Q: An isoleucine sits among charged side chains on a helix of the target, ribosomal RNA large subunit methyltransferase H from Clostridia. A helical minibinder of 79 residues is modelled against this surface.

Target sequence: MNITVIYVGGAKDGYISEGCAEFEKRIGAYARLSQIELKEFRVGDESSAASRRLAMENEAKRIIEVLPKKSRRIALCVEGKQMSSPAFAERIERMKDEGCSHIVFIIGGPFGLDESVKALCDMRLSLSEMTFNHRIARLLLLEQIYRALNISSGGNYHK

Starting binder: SIEKLKEELRELIEEYFKLRRKLLKLEEKNKGNPSEEDKKEMQNLREQIKFYFKEMVRAIKRIEKEEEEEEKKKKKKKQ

Modelled complex:
């Protein structure tokens, strides 16, 4: 099974980078994980709604161009569906049972994902009603992916 | 070919976002009180944006189908 995580903006902090690398390593025991890092689109005035929308649109263009076309696609966004770790594991297994060999997770930049990207996805996933920095969200997602795969394999990581 | 389909998708993406930017500029120009001509143009842009998004989805599905056929051919060759 192939899992791809597409994300906008790399981690600048050592702890985020190290944590992501650790869970990437652990996920590797269960799946072939690929990560596609896209650059944030820089704007001069982040307080401007027009500038934020421009950033989201340019990031969306980059995402759609690299999106694996034969895949089940999951957008990470606040309005998405929340679920327990066992339910998330079950959802991944269901996708595999439906013949999916490639699952793609998409994490937007600091301003979130444009609607065009979300509309191309099969599912919208929310980690929490709380807002997380997008770099921290990637760390959390990788841990949850590992947890889900560990659950499905009969592991003891999930208590 | 898959490369030709990918090139077509790239052109559709570019046109889709170009139209989105044009609509956004027109909406900002006309906050509160658009003329009848501007209302008509905004509606026309919305219809074009919908059309191009649908074409993007169609192109993606065609690429997916072609990739599936290439995988089937590889499996038959191995047998």
């Amino acid at each position: 099974m192939n899992i791809t995580v597409i994300y906008v903006g790399g981690a600048k902090d050592g702890y985020i980078s190290e944590g992501c690398a650790e869970f990437e390593k652990r996920i590797g025991a269960y799946a072939r994980l690929s990560q596609i890092e896209l650059k944030e689109f820089r704007v001069g005035d982040e307080s401007s709604a027009a500038s934020r929308r421009l950033a989201m649109e340019n990031e969306a263009k980059r995402i759609i161009e690299v999106l694996p076309k034969k895949s089940r696609r999951i957008a990470l966004c606040v309005e998405g569906k929340q679920m327990s770790s066992p339910a998330f594991a079950e959802r991944i297994e269901r996708m595999k049972d439906e013949g999916c060999s490639h699952i793609v997770f998409i994490i937007g930049g600091p301003f979130g994902l444009d609607e065009s990207v979300k509309a191309l996805c099969d599912m919208r996933l929310s980690l929490s009603e709380m807002t997380f920095n997008h770099r921290i969200a990637r760390l959390l997602l990788l841990e949850q992916i590992y947890r889900a795969l560990n659950i499905s394999s009969g592991g003891n990581y999930h208590k | 070919s898959i490369e030709k389909l990918k090139e077509e998708l790239r052109e559709l993406i570019e046109e889709y976002f170009k139209l989105r930017r044009k609509l956004l500029k027109l909406e900002e120009k006309n906050k509160g009180n658009p003329s009848e001509e501007d209302k008509k143009e905004m509606q026309n842009l919305r219809e074009q944006i919908k059309f191009y998004f649908k074409e993007m989805v169609r192109a993606i599905k065609r690429i997916e189908k072609e990739e599936e056929e290439e995988e089937k051919k590889k499996k038959k060759k191995k047998q």

How do they meet?

A: The binder's first helix lies along target residues Arg53 to Glu65, including that isoleucine, Ile64. Its second reaches the target's Ser116, Ala119 and Leu120 and the loop bearing Lys69 and Lys70. All structures and outcomes here are computed predictions, with no experiment behind them.

Q: What do the binder mutations p.Asn44Ser and p.Ile60Phe do? Asn44 has no lasting target contact, while Ile60 rests on the target's Lys69 and Leu120.

A: This variant is predicted to bind far better and becomes the parent sequence. Phe60 keeps both partners and adds target Leu67 and Arg73, while Ser44 stays off the interface. Leucines and the carbon stems of basic residues plausibly welcome a hydrophobic group. Contacts also shift elsewhere, with binder Glu27 gaining a salt bridge to target Arg53, so the ring alone cannot be credited.

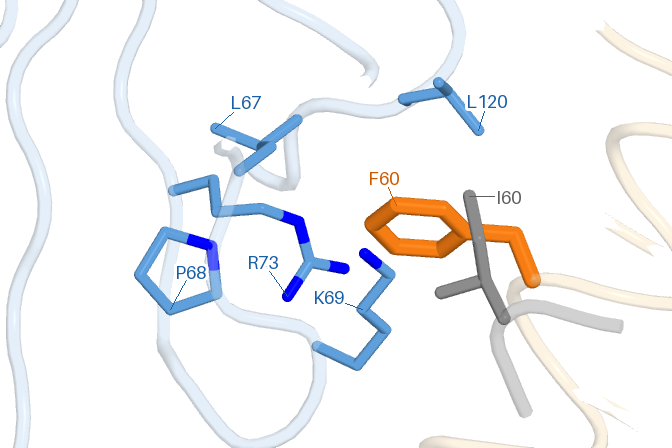
Close-up of p.Ile60Phe by target Leu67, Lys69, Arg73 and Leu120, with the old side chain gray, the new one orange and target residues blue. Dashes in these pictures mark polar contacts in a single prediction; only those that persist from model to model count as bonds in the text.

Q: How about p.Phe17Trp with p.Arg21Gln? Phe17 covers target Glu57, Ala60, Lys61 and Ile64, and Arg21 hydrogen-bonds to target Asn58.

A: The modelled interface deteriorates, so the parent sequence stays. Trp17 loses Ile64, and Gln21 only grazes Glu57. The larger ring may sit less well on this helix, though the lost hydrogen bond could also matter.

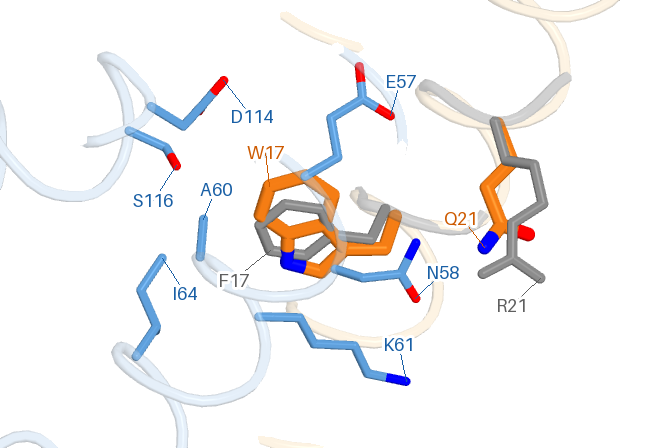
Mutations p.Phe17Trp and p.Arg21Gln with target Glu57, Asn58, Ala60, Lys61 and Ile64.

Q: Binder Arg20 forms salt bridges with target Glu57 and Asp114, and Phe60 lies on the Leu67 and Leu120 patch. What follows from p.Arg20His and p.Phe60Tyr?

A: They are predicted to impair binding severely and are dropped. The binder has no reliable placement, so there are no new contacts to read. Histidine lacks arginine's reach and dependable charge, and tyrosine brings a hydroxyl to a greasy patch; either could be responsible.

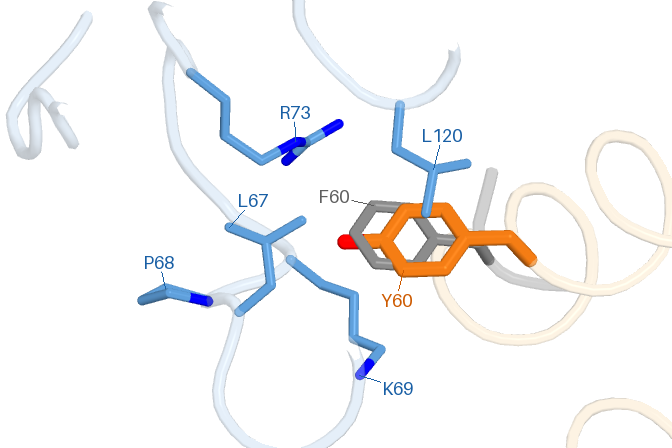
Mutation p.Phe60Tyr beside target Leu67, Lys69, Arg73 and Leu120.

Q: And p.Phe53Tyr with p.Ile63Val? Phe53 touches target Ser116 and Ala119, and Ile63 touches target Lys69.

A: The pair is predicted to stabilize the complex, and both mutations enter the parent sequence. The new residues keep the same partners, and binder Val57 now meets target Leu120. A hydroxyl may suit the polar surroundings of Ser116, but these small contact changes do not clearly explain the gain.

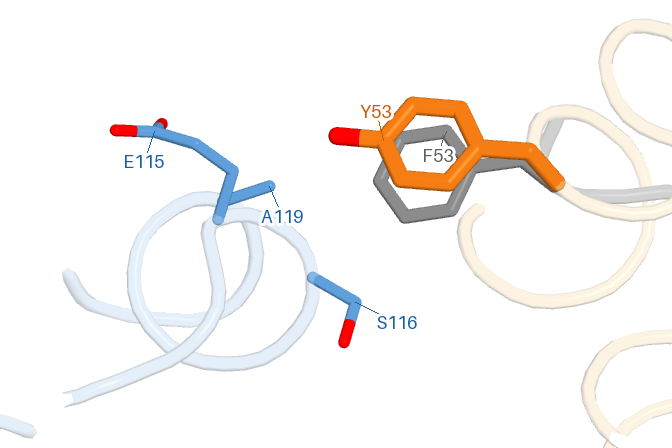
Mutation p.Phe53Tyr near target Glu115, Ser116 and Ala119.

Q: Leu24 lies against target Ala50, Arg53 and Leu54, while Glu68 brushes target Lys70. What happens with p.Leu24His and p.Glu68Asp?

A: Predicted binding is about the same, and the parent sequence is retained. His24 holds Ala50 and Leu54 but loses Arg53, while Asp68 settles against Lys70. Binder Tyr53 also gains a hydrogen bond to the target's Ser116 backbone. Small gains and losses may cancel, with the negative charge at 68 preserved.

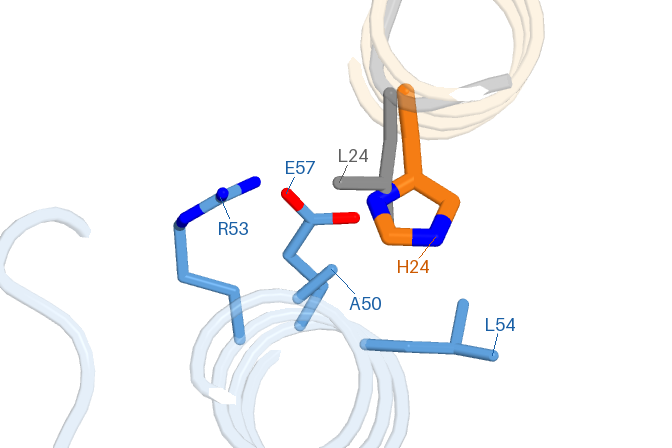
Mutation p.Leu24His among target Ala50, Arg53, Leu54 and Glu57.

Q: What about p.Ile13Val and p.Glu68Leu, where Ile13 meets target Ile64 and Glu68 lightly touches target Lys70?

A: This variant is predicted to bind much worse and is set aside. Val13 hardly reaches Ile64, and Leu68 lies against Lys70 without complementing its charge. Thinner hydrophobic packing and the missing acid are both plausible causes.

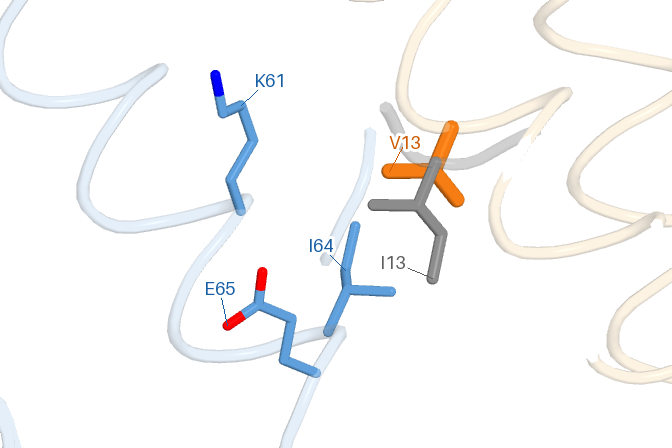
Mutation p.Ile13Val facing target Lys61, Ile64 and Glu65.

Q: Take p.Arg20Met with p.Glu28Leu. Arg20 bridges target Glu57 and Asp114, and Glu28 contacts target Ala50.

A: The modelled interface deteriorates sharply, and neither mutation is kept. The binder shifts, leaving Met20 just grazing target Arg53 and Leu28 just grazing target Ala49. Binder Phe17 also slips off target Ala60 and Ile64. Methionine is long but uncharged, so losing the salt bridges probably loosens the helix.

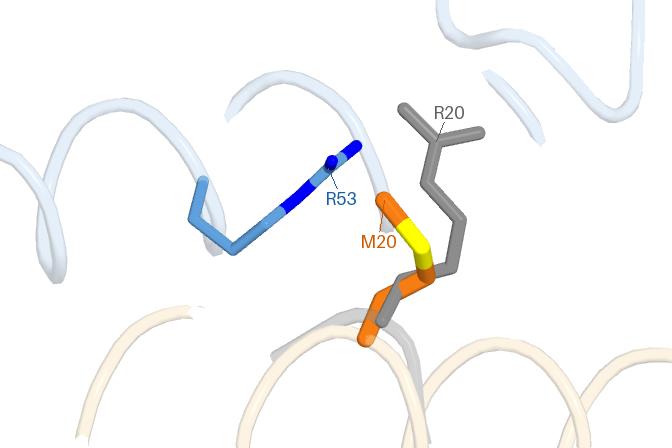
Mutation p.Arg20Met with target Arg53, the old binder laid onto the new pose.

Q: Ile13 rests on target Ile64, and Glu67 hydrogen-bonds to the backbone of target Lys70. How do p.Ile13Met and p.Glu67Met fare?

A: They are predicted to destabilize the complex, so the parent sequence stands. Met13 touches target Lys61 as well as Ile64, and Met67 trades the hydrogen bond for contact with target Lys69. Salt bridges form elsewhere, but binder Phe17 loses target Ala60 and Ile64. The flexible methionine at 13 may disturb its neighbour's seating.

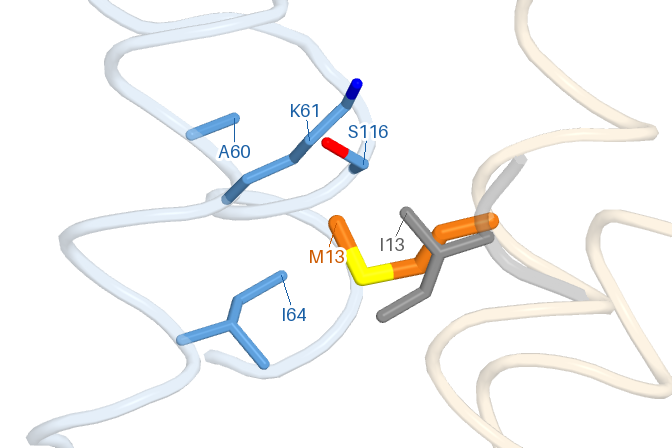
Mutation p.Ile13Met with target Ala60, Lys61, Ile64 and Ser116, the old binder laid onto the new pose.

Q: What comes of p.Asn30Thr and p.Glu64Gly? Asn30 has no regular target partner, while Glu64 lies against target Lys69 and forms a salt bridge with target Arg73.

A: The combination is predicted to improve binding and becomes the parent sequence. Thr30 makes no lasting contact, and Gly64 only skims Lys69 and Lys70. Meanwhile binder Leu9 gains target Lys69, and binder Ile13 gains target Lys61 and Glu65. Removing bulk may let the binder settle differently, outweighing the lost salt bridge, though Thr30 could contribute.

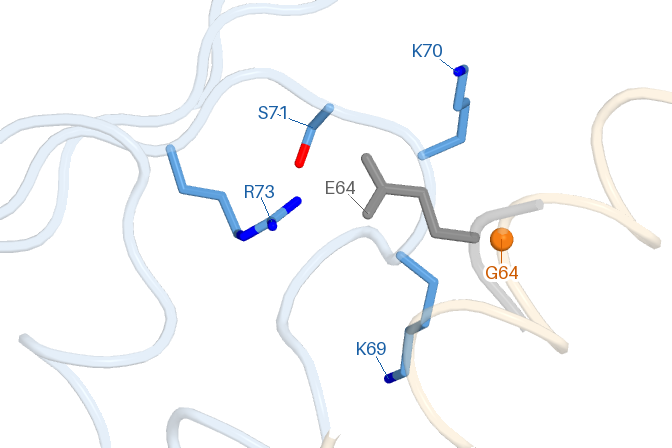
Mutation p.Glu64Gly by target Lys69, Lys70, Ser71 and Arg73.

Q: Tyr16 leans on target Ser116, and Phe60 on target Leu67, Lys69, Arg73 and Leu120. What of p.Tyr16Trp with p.Phe60His?

A: Binding is predicted to be far worse, and the variant is discarded. No trustworthy arrangement of the complex emerges. As with tyrosine, a more polar ring at 60 may suit the leucines poorly, but the bulkier Trp16 is also a candidate.

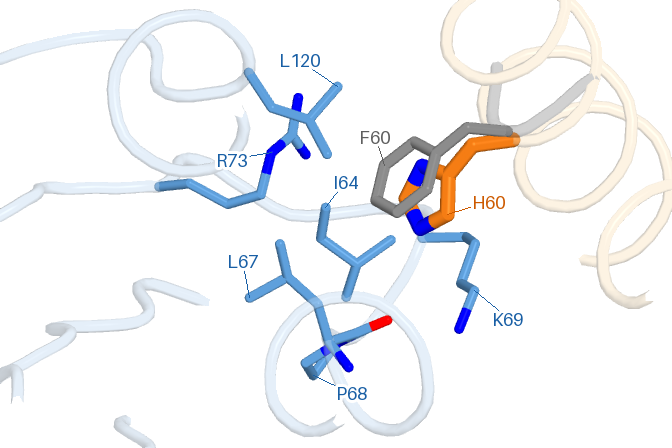
Mutation p.Phe60His with target Ile64, Leu67, Lys69, Arg73 and Leu120, the variant laid onto the earlier design's pose.

Q: And p.Glu14Asp with p.Arg21Gln? Glu14 pairs with target Lys61 but sits near the like-charged target Glu65. Arg21 now only brushes target Glu57 and Asn58.

A: The modelled interface is essentially unchanged, and so the parent sequence remains. Asp14 reproduces both the attraction and the repulsion, and Gln21 skims target Leu54 and Glu57. Tolerance of Gln21 here suggests that Trp17 was the earlier problem, although the parent sequence differed then.

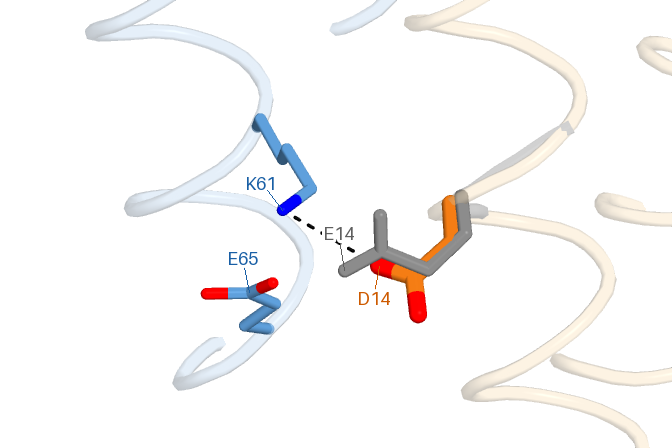
Mutation p.Glu14Asp with target Lys61 and Glu65.

Q: Leu9 contacts target Lys69, and Arg20 holds target Glu57 and Asp114. What do p.Leu9Met and p.Arg20Asn do?

A: Together they are predicted to impair binding and are not carried forward. The binder moves, Met9 lands on target Ile64, and Asn20 has no stable partner. A short, neutral amide probably cannot replace arginine between the acids, even with new salt bridges forming elsewhere.

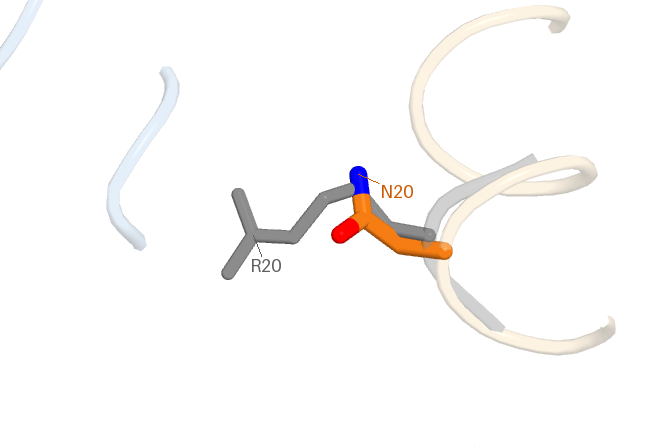
Mutation p.Arg20Asn, the old binder laid onto the new pose, with no target residue close enough to draw.

Q: How about p.Val63His and p.Glu68Tyr? Val63 touches target Lys69, and Glu68 now has a salt bridge to target Lys70.

A: The prediction is a strongly destabilized complex, so both are left behind. His63 and Tyr68 still touch the same lysines, but the salt bridge is gone. With Asp68 tolerated and Leu68 in another poor variant, this loop seems to favor an acid, though His63 may share the blame.

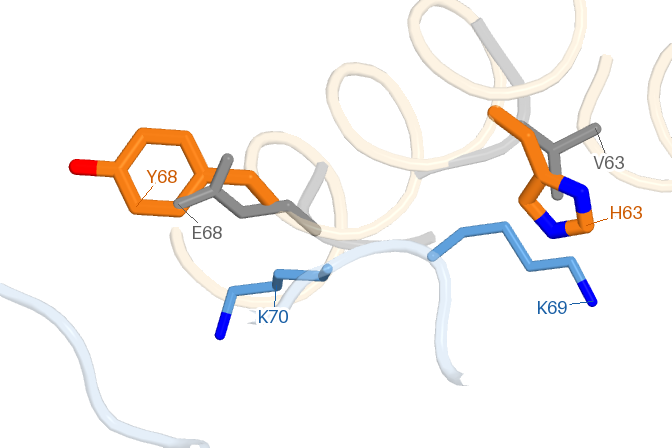
Mutations p.Val63His and p.Glu68Tyr against target Lys69 and Lys70.

Q: Leu24 spans target Ala50, Arg53 and Leu54, and Val57 meets target Leu120. What happens with p.Leu24Val and p.Val57Tyr?

A: This variant is predicted to bind worse and does not replace the parent sequence. Val24 makes only glancing contact with target Arg53 and Glu57, while Tyr57 keeps Leu120. The binder's Lys61 also comes near the like-charged target Arg73. Valine is probably too short for a patch that leucine and histidine both reach.

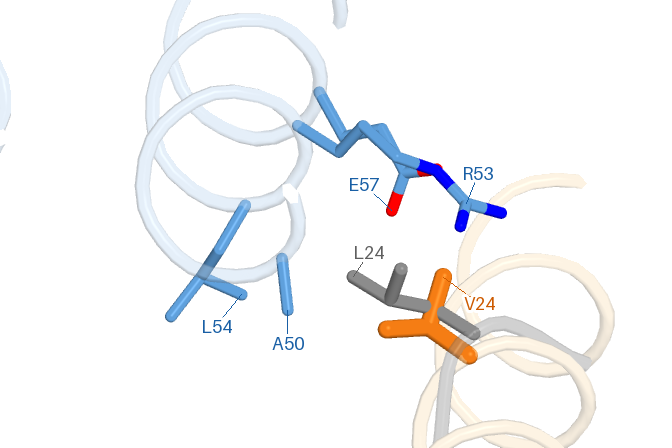
Mutation p.Leu24Val with target Ala50, Arg53, Leu54 and Glu57.

Q: Consider p.Phe60Ile with p.Gly64Ala. Phe60 covers target Leu67, Lys69, Arg73 and Leu120, and Gly64 skims target Lys69 and Lys70.

A: Predicted binding hardly changes, and the parent sequence stays. Ile60 keeps only Lys69 and Leu120, while Ala64 rests against both lysines. Alanine may offset the lost contacts, or position 60 may need hydrophobicity more than a ring.

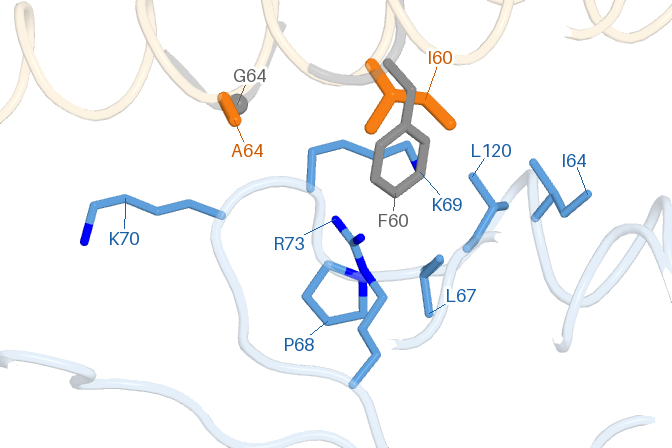
Mutations p.Phe60Ile and p.Gly64Ala with target Leu67, Lys69, Lys70, Arg73 and Leu120.

Q: What about p.Glu14Gln and p.Arg21His? Glu14 lies between target Lys61 and Glu65, and Arg21 grazes target Glu57 and Asn58.

A: The modelled interface is no better or worse, so neither is adopted. Gln14 hydrogen-bonds to Lys61, and His21 brushes target Leu54 and Glu57. Giving up a salt bridge and a repulsion together may roughly balance.

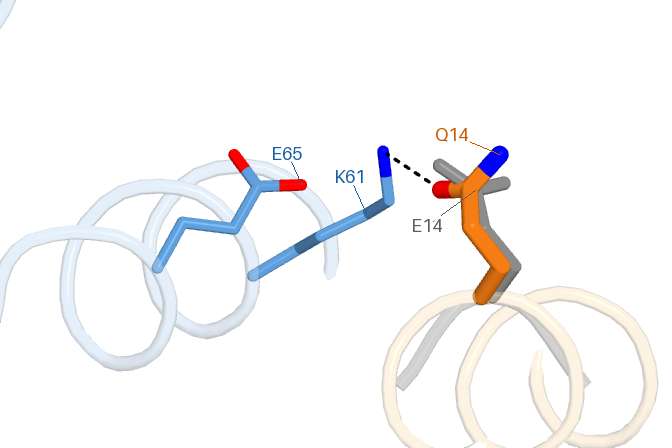
Mutation p.Glu14Gln beside target Lys61 and Glu65.

Q: Which design comes out best overall?

A: It carries p.Asn30Thr, p.Asn44Ser, p.Phe53Tyr, p.Ile60Phe, p.Ile63Val and p.Glu64Gly. Its interface is modelled with confidence, and it is predicted to bind far better than the start.

Final binder: SIEKLKEELRELIEEYFKLRRKLLKLEEKTKGNPSEEDKKEMQSLREQIKFYYKEMVRAFKRVGKEEEEEEKKKKKKKQ

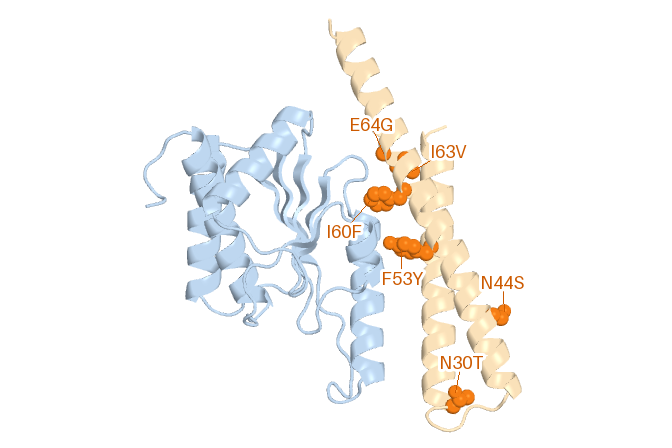
The whole final complex, target pale blue and binder pale orange, with side chains that differ from the start as orange spheres.

Q: What does this target want from a binder?

A: Every variant pairs mutations, so these preferences are inferred. On the first helix, the predictions favor arginine at 20 for target Glu57 and Asp114, Ile13 and Phe17 around target Ile64, and enough length at 24 to reach target Ala50 and Leu54. Positions 14 and 21 accept several polar side chains.

On the second helix, they favor Tyr53 by target Ser116, phenylalanine or isoleucine at 60 on target Leu120, small residues at 63 and 64 beside target Lys69, and an acid at 68 for target Lys70. They argue against replacing Arg20, shortening Ile13 or Leu24, enlarging Phe17, placing a polar ring at 60, or removing the charge at 68.